# Editing a nanobody against a DUF1292 protein

Asp84 stands out on the DUF1292 domain-containing protein from Bacillales: it is an acidic residue on a helix, with the aromatic rings of Phe81 and Phe85 close by. The starting nanobody meets this helix mainly with its CDR2 loop, while CDR3 forms backbone hydrogen bonds along a target strand running from Leu24 to Val28.

The target, possibly one domain of the full protein: MSIPLELDGAKVLKYTKNDTTKQLSLMVFEEEDGSTNEVPITALAIAQYDKDDRYYLFLCDQDWEVQNDYLLDSIEECISFAEDFGIFNEDWSER

The starting nanobody: QVQLQESGGGLVQAGGSLRLSCATSTHLSDIKIVAWFRQAPGKEREFVAVLFIRSGITDYANSVKNRFTISRDNAKNTVYLQMNSLKPEDTAVYYCAASSLPIFGYPDPYFKNWGQGTQVTVSS

Structure prediction before any mutation:
């Protein structure tokens, strides 16, 4: 699935492959009936809002919906943090 | 096969501070995250704080932001939870847990490696 130009209103600068066969992280929600709902994280993106000098690392599901985010001071910090998810330099594509 | 052991729990007056320790049996580079959870009587276990081992990035539950700090000692395979400005509602058994996959939200039972827990009691 192609990544949108923007995620949550932020311009995408870098992104990974969105591969549903490679789970990077997991979001887990408890439903009101006591069951759990799981949302696998299958892609990361680095994005920036207009007039912001900081960068978001977005954690995305298979549909490029942002499920979690971290605001960092630089692209280099975003790339470094992505290694905690098993994403390394060769995994990034430029927009 | 990560084995975890918490220590540092006890009784403390409201407004006080306490530091919990989580010693790990293996080198921290073999895991992705260490997290603290807590369980109050009659409640479900809830997320408190997480440390991402490689980057050092941390995150916190809203109820403890600006009061609790998760950290590690690079020379010891130990993760800490510094708890300041303690309130009676912080009373719980505190658990540390480790995972080779970052997990967010409601993590029980998705974490496979848990400590036995340490009791924290905050009196008014």
């Amino acid at each position: 699935m192609s990544i949108p130009l923007e995620l949550d209103g932020a311009k995408v600068l870098k992104y990974t492959k969105n591969d549903t066969t490679k789970q990077l992280s997991l979001m887990v929600f408890e439903e009101e009936d006591g069951s759990t709902n799981e949302v696998p994280i299958t892609a990361l993106a680095i994005a920036q809002y207009d007039k912001d000098d900081r960068y978001y690392l977005f954690l995305c599901d298979q549909d490029w919906e942002v499920q979690n985010d971290y605001l960092l001071d630089s692209i280099e910090e975003c790339i470094s943090f992505a290694e905690d998810f098993g994403i390394f330099n060769e995994d990034w594509s430029e927009r | 096969q990560v084995q975890l052991q918490e220590s540092g729990g006890g009784l403390v007056q409201a407004g006080g501070s306490l530091r919990l320790s989580c010693a790990t049996s293996t080198h921290l580079s073999d895991i992705k995250i260490v997290a603290w959870f807590r369980q109050a009587p009659g409640k479900e276990r809830e997320f408190v704080a997480v440390l991402f081992i490689r980057s050092g990035i941390t995150d916190y539950a809203n109820s403890v932001k600006n009061r609790f700090t998760i950290s590690r000692d690079n020379a010891k395979n130990t993760v800490y939870l510094q708890m300041n400005s303690l309130k009676p509602e912080d009373t719980a058994v505190y658990y540390c847990a480790a995972s080779s996959l970052p997990i967010f939200g409601y993590p029980d039972p998705y974490f496979k490696n848990w400590g036995q827990g340490t009791q924290v009691t905050v009196s008014s």

All structures and outcomes here come from a model that predicts complexes and scores their interfaces, and none has been confirmed by experiment. Residues are numbered sequentially along each chain, without an antibody numbering scheme.

## Lysine 32 to asparagine

The binder's Lys32, in CDR1, rests against the target's Asp84. With asparagine there, the variant scores below the starting design. It has no reliable pose, but losing a positive charge beside an acid is a plausible cause.

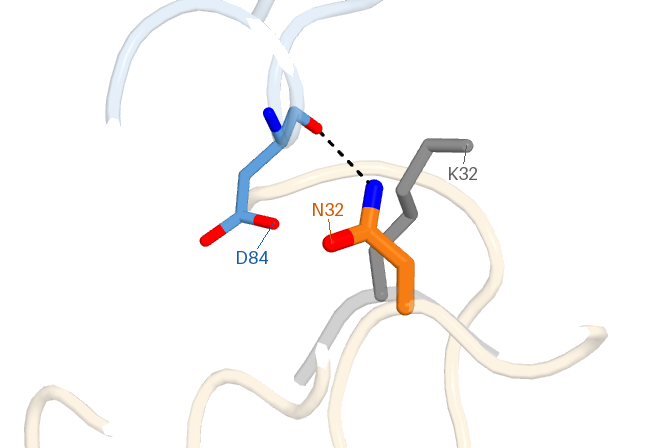
Lysine 32 to asparagine beside Asp84, with the old side chain gray, the new one orange and the target blue. Dashes in these pictures mark polar contacts in a single prediction; the discussion ignores those that don't recur across predictions.

## Leucine 101 to tryptophan

In CDR3, Leu101 lies across the target's Gln23, Leu24 and Ser25. Tryptophan leaves the score about level and is not kept. Its ring meets Ser25 and Leu26, while the binder gains and loses contacts at the helix, suggesting an even trade.

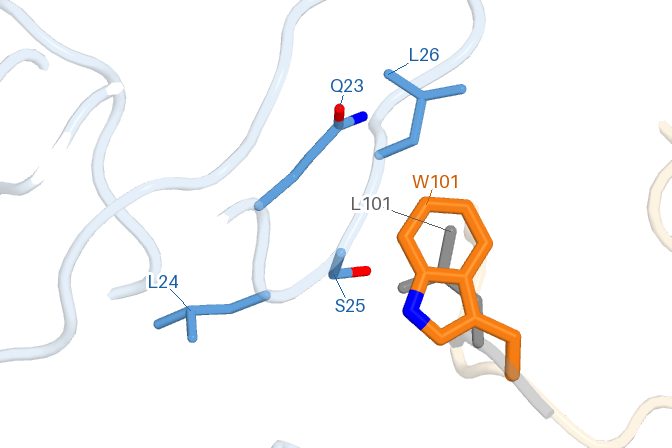
Leucine 101 to tryptophan, with target residues Gln23 through Leu26.

## Arginine 54 to tyrosine, aspartate 59 to serine, glycine 105 to phenylalanine

Arg54 of CDR2 forms a salt bridge with the target's Glu83 and a backbone hydrogen bond to Asp84. The binder's Asp59 has no steady contact, and its Gly105 grazes the target's Val28. This variant is expected to be a far weaker binder. No dependable pose emerges, and although the lost salt bridge is a suspect, the three effects cannot be separated.

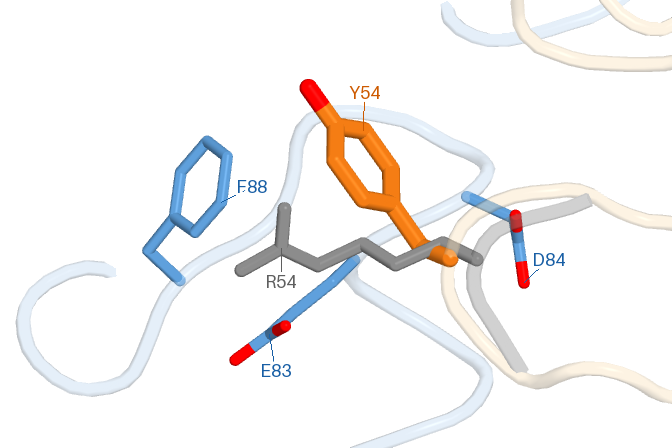
Arginine 54 to tyrosine, with the target's Glu83, Asp84 and Phe88.

## Isoleucine 103 to valine

Ile103 of CDR3 only brushes the target's Ser25, Leu26 and Val28. Trimming it to valine makes little difference to the score, so isoleucine stays. Valine settles against Leu26, and the missing methyl group appears dispensable.

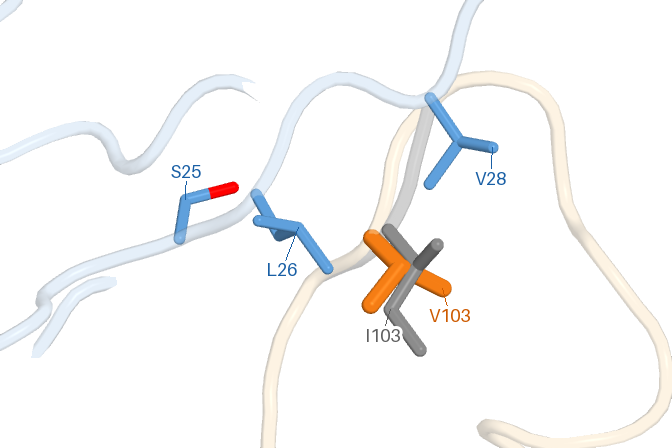
Isoleucine 103 to valine, with the target's Ser25, Leu26 and Val28.

## Glycine 105 to alanine

Alanine adds a methyl group where the binder's Gly105 skims the target's Val28. The edit is predicted to impair binding. The pose is uncertain, but CDR3 may need glycine's small size or backbone freedom here.

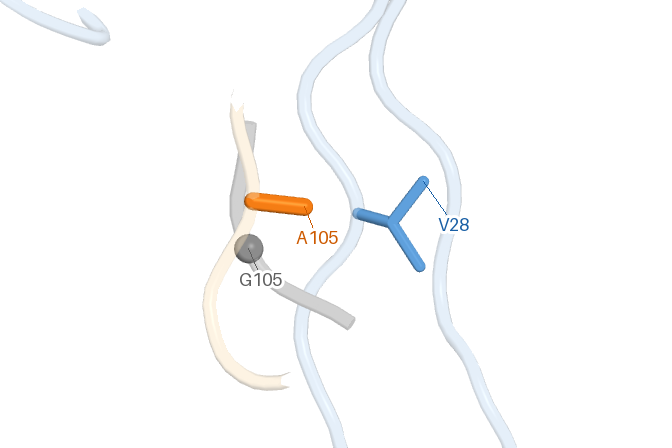
Glycine 105 to alanine, near the target's Val28.

## Phenylalanine 52 to leucine, aspartate 59 to leucine, phenylalanine 104 to tryptophan

The binder's Phe52 leans on the target's Phe81 and Asp84, while Asp59 has no regular partner. Phe104 of CDR3 pairs its backbone with the target's Leu26 and Val28, and sets its ring among Met27, Leu59, Tyr70 and Phe85. Together the edits score far below the starting design. Tryptophan may crowd that pocket, but without a trustworthy pose or separate tests, no single edit can be blamed.

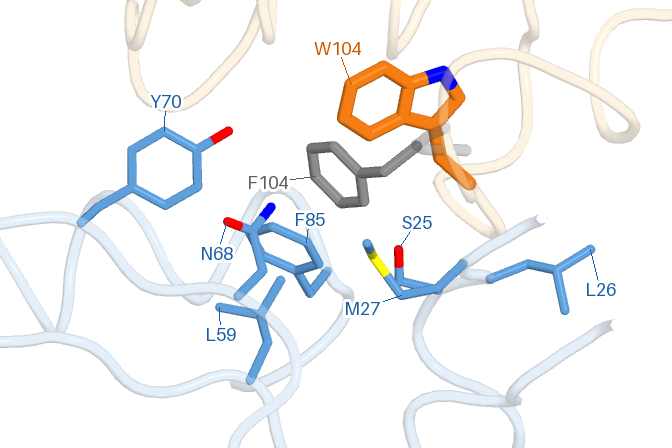
Phenylalanine 104 to tryptophan, laid onto the earlier pose among the target's Met27, Leu59, Tyr70 and Phe85.

## Isoleucine 53 to valine

Ile53 of CDR2 makes only glancing contact with the target's Asp84. The valine variant scores about the same and is set aside. Valine is just as peripheral, which probably explains the indifference.

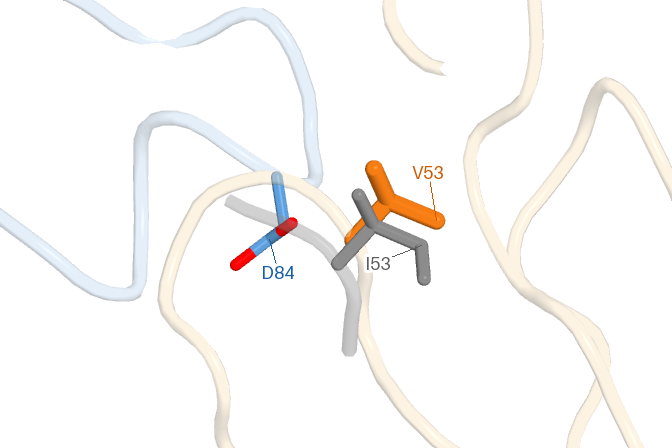
Isoleucine 53 to valine, near the target's Asp84.

## Serine 55 to lysine

The binder's Ser55 touches the target's Phe81 and hydrogen bonds to Asp84 through both backbone and side chain. Lysine underperforms badly in silico and yields no convincing pose. A positive charge near an acid sounds attractive, but such a long side chain probably cannot reproduce serine's close hydrogen bond.

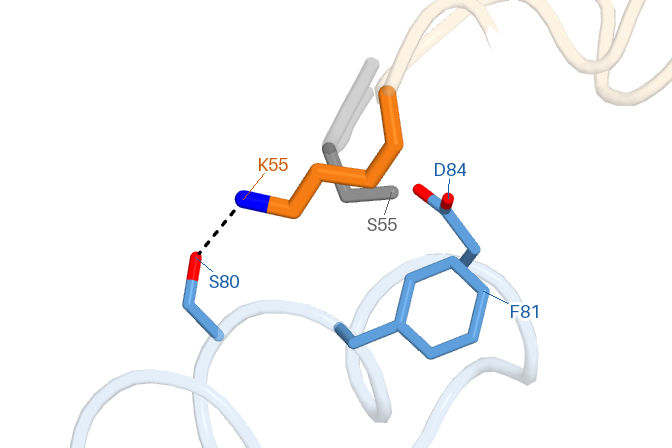
Serine 55 to lysine, with the target's Ser80, Phe81 and Asp84.

## Aspartate 59 to proline

Asp59, in CDR2, makes no lasting contact with the target. The proline variant is inferior by the score. Contacts offer no explanation and the pose is unresolved, though proline could disturb the binder's own backbone.

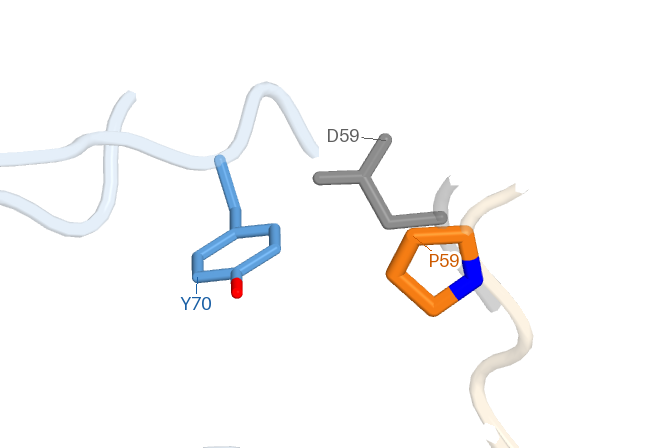
Aspartate 59 to proline, with the target's Tyr70.

## Aspartate 59 to glutamine

The same unengaged Asp59 now becomes a longer, neutral glutamine. This variant scores below the starting design. Gln59 touches and hydrogen bonds to the target's Tyr70, so the contacts do not explain the drop: an added bond need not mean a better score.

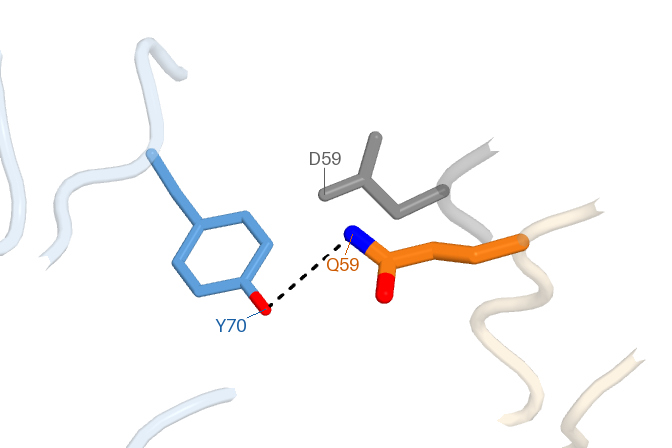
Aspartate 59 to glutamine, with the target's Tyr70.

## Phenylalanine 104 to tyrosine

Tyrosine adds a hydroxyl to the binder ring that sits among the target's Met27, Leu59, Tyr70 and Phe85. The result is expected to be a weaker binder. It cannot be placed with confidence, but this largely nonpolar pocket may tolerate extra length or polarity poorly.

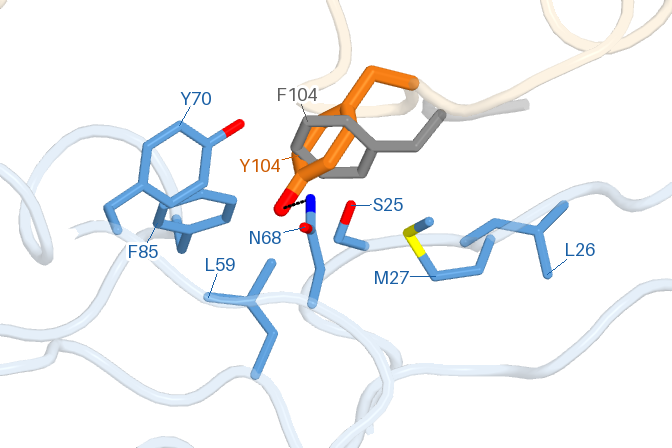
Phenylalanine 104 to tyrosine, amid the target's Met27, Leu59, Tyr70 and Phe85.

## Phenylalanine 52 to histidine

Histidine puts a smaller, more polar ring where the binder's Phe52 meets the target's Phe81 and Asp84. The edit is predicted to impair binding severely. No reliable pose results, and a reasonable inference is that Phe81 needs a hydrophobic partner here.

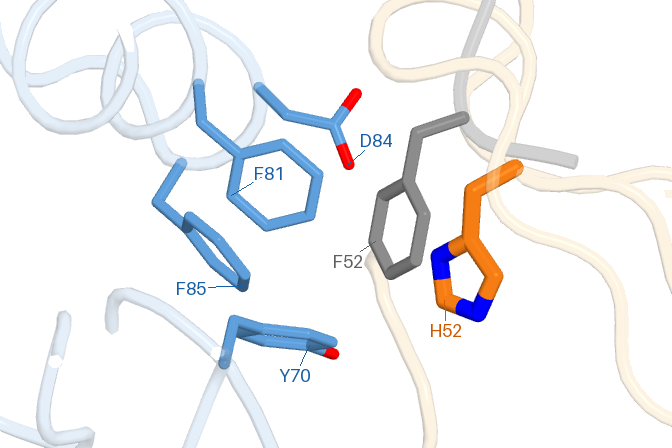
Phenylalanine 52 to histidine, with the target's Tyr70, Phe81, Asp84 and Phe85.

## Tyrosine 106 to glycine

Tyr106 of CDR3 has no consistent target contact in the starting design. The glycine variant underperforms in silico. Gly106 hardly reaches the target's Val28, the binder's Tyr110 loses its contact with that residue, and bonds at the helix rearrange. Tyrosine may help hold the loop in shape.

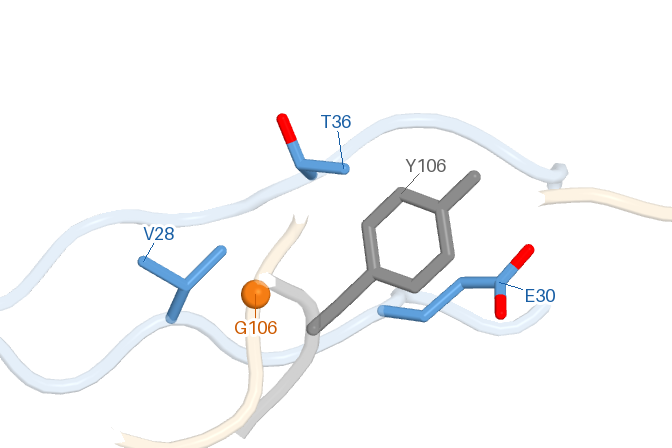
Tyrosine 106 to glycine, with the target's Val28, Glu30 and Thr36.

## Isoleucine 57 to threonine, phenylalanine 104 to leucine, proline 109 to glutamate

Ile57 of CDR2 rests on the target's Phe81. In CDR3, Phe104 fills the pocket beside the target's Met27, and Pro109 has no steady partner. The variant scores far above the starting design and becomes the current lead, carrying all three edits forward.

Thr57 still meets Phe81, and Glu109 just grazes the target's Thr36. Leu104 touches fewer pocket residues but keeps Met27 and the backbone bonds to Leu26 and Val28. Nearby, the binder's Pro102 and Ile103 now press against the target's Ser25 and Leu26, respectively. A smaller residue at 104 may let the loop sit more snugly on the strand, though no edit can be credited alone.

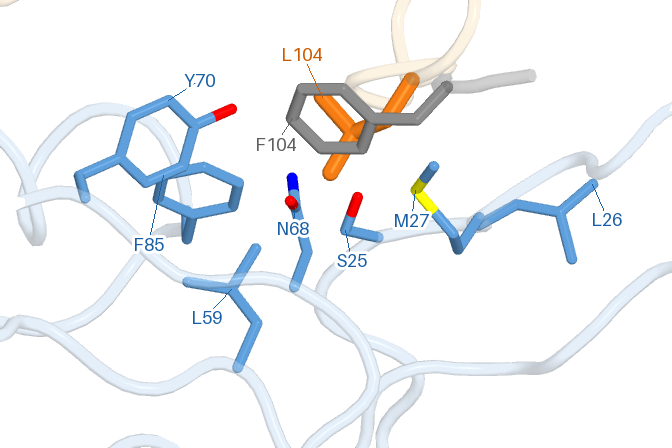
Phenylalanine 104 to leucine, with the target's Leu26, Met27, Leu59, Tyr70 and Phe85.

## Leucine 101 to phenylalanine

In the current lead, Leu101 contacts only the target's Ser25. Phenylalanine is predicted to improve binding, and the edit is kept. Its ring spans Gln23 through Leu26, and the binder's Phe52 gains contact with the target's Phe85, although Pro102 loses a backbone bond to Leu26. Broader coverage of the strand is the likely benefit. Tryptophan gave no gain in the starting design, so ring shape or the surrounding edits may matter.

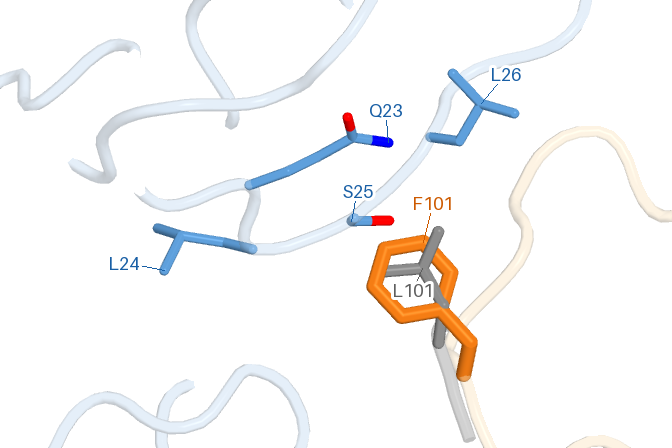
Leucine 101 to phenylalanine, with target residues Gln23 through Leu26.

## Threonine 58 to alanine

Thr58 of CDR2 has no stable contact with the target. The alanine variant is superior by the score and becomes the current lead. Ala58 makes no steady contact either, so the contacts leave this gain unexplained.

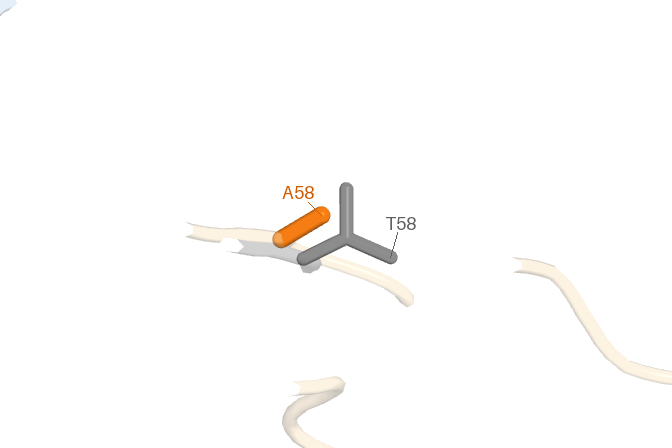
Threonine 58 to alanine, with no target residue close enough to draw.

## Isoleucine 103 to threonine

The binder's Ile103 now lies against the target's Leu26. Threonine scores below the current lead and is dropped. It only brushes the strand, and neighboring Pro102 loses its packing against the target's Ser25. Since similarly sized valine was tolerated earlier, polarity is the likelier problem.

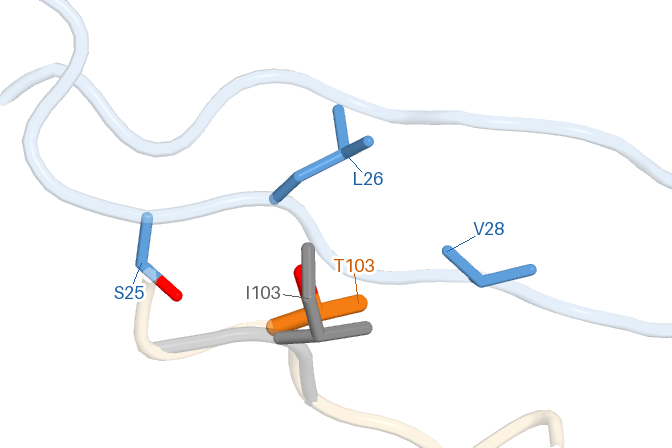
Isoleucine 103 to threonine, with the target's Ser25, Leu26 and Val28.

## Proline 107 to isoleucine

Pro107 of CDR3 sits against the target's Val28. Isoleucine scores about level with the current lead, so proline stays. Ile107 reaches the target's Phe29 as well as Val28, but the added contact apparently counts for little.

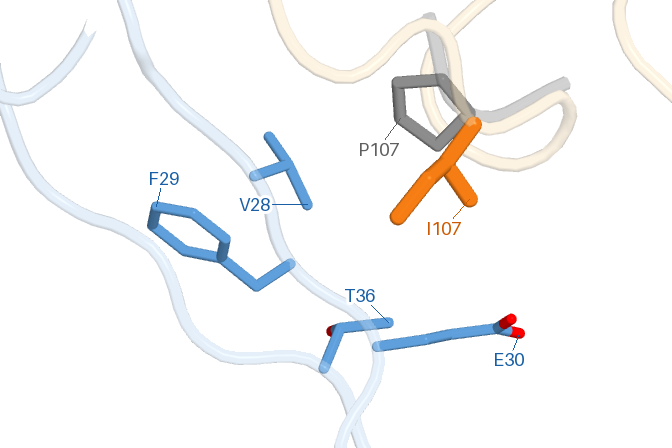
Proline 107 to isoleucine, with the target's Val28, Phe29, Glu30 and Thr36.

## What this target wants from a binder

The best design combines isoleucine 57 to threonine, threonine 58 to alanine, leucine 101 to phenylalanine, phenylalanine 104 to leucine and proline 109 to glutamate. It scores far above the start, with a confidently predicted interface.

Its sequence: QVQLQESGGGLVQAGGSLRLSCATSTHLSDIKIVAWFRQAPGKEREFVAVLFIRSGTADYANSVKNRFTISRDNAKNTVYLQMNSLKPEDTAVYYCAASSFPILGYPDEYFKNWGQGTQVTVSS

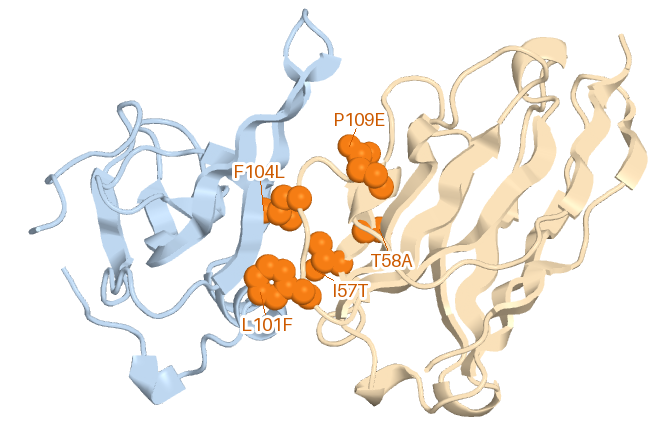
The final complex, with the target pale blue, the binder pale orange and the edited side chains as orange spheres.

At the target's helix, the predictions favor a CDR2 with hydrophobic Phe52 against Phe81 and Phe85, positively charged Arg54 paired with Glu83, and small Ser55 hydrogen bonded to Asp84.

Along the target's strand, they favor a CDR3 with a phenyl ring at 101, a nonpolar residue at 103, and backbone bonds from 104 to Leu26 and Val28. Leucine suits 104, at least alongside Thr57 and Glu109. The binder's Pro102 and Tyr110 add packing and hydrogen bonds, and Tyr106 bonds to the target's Tyr70 in the final model.

The predictions disfavor asparagine at binder position 32, histidine at 52, lysine at 55, proline or glutamine at 59, and a hydroxyl at 103 or 104. They also favor keeping Gly105 and Tyr106, a reminder that residues with little initial contact can still matter.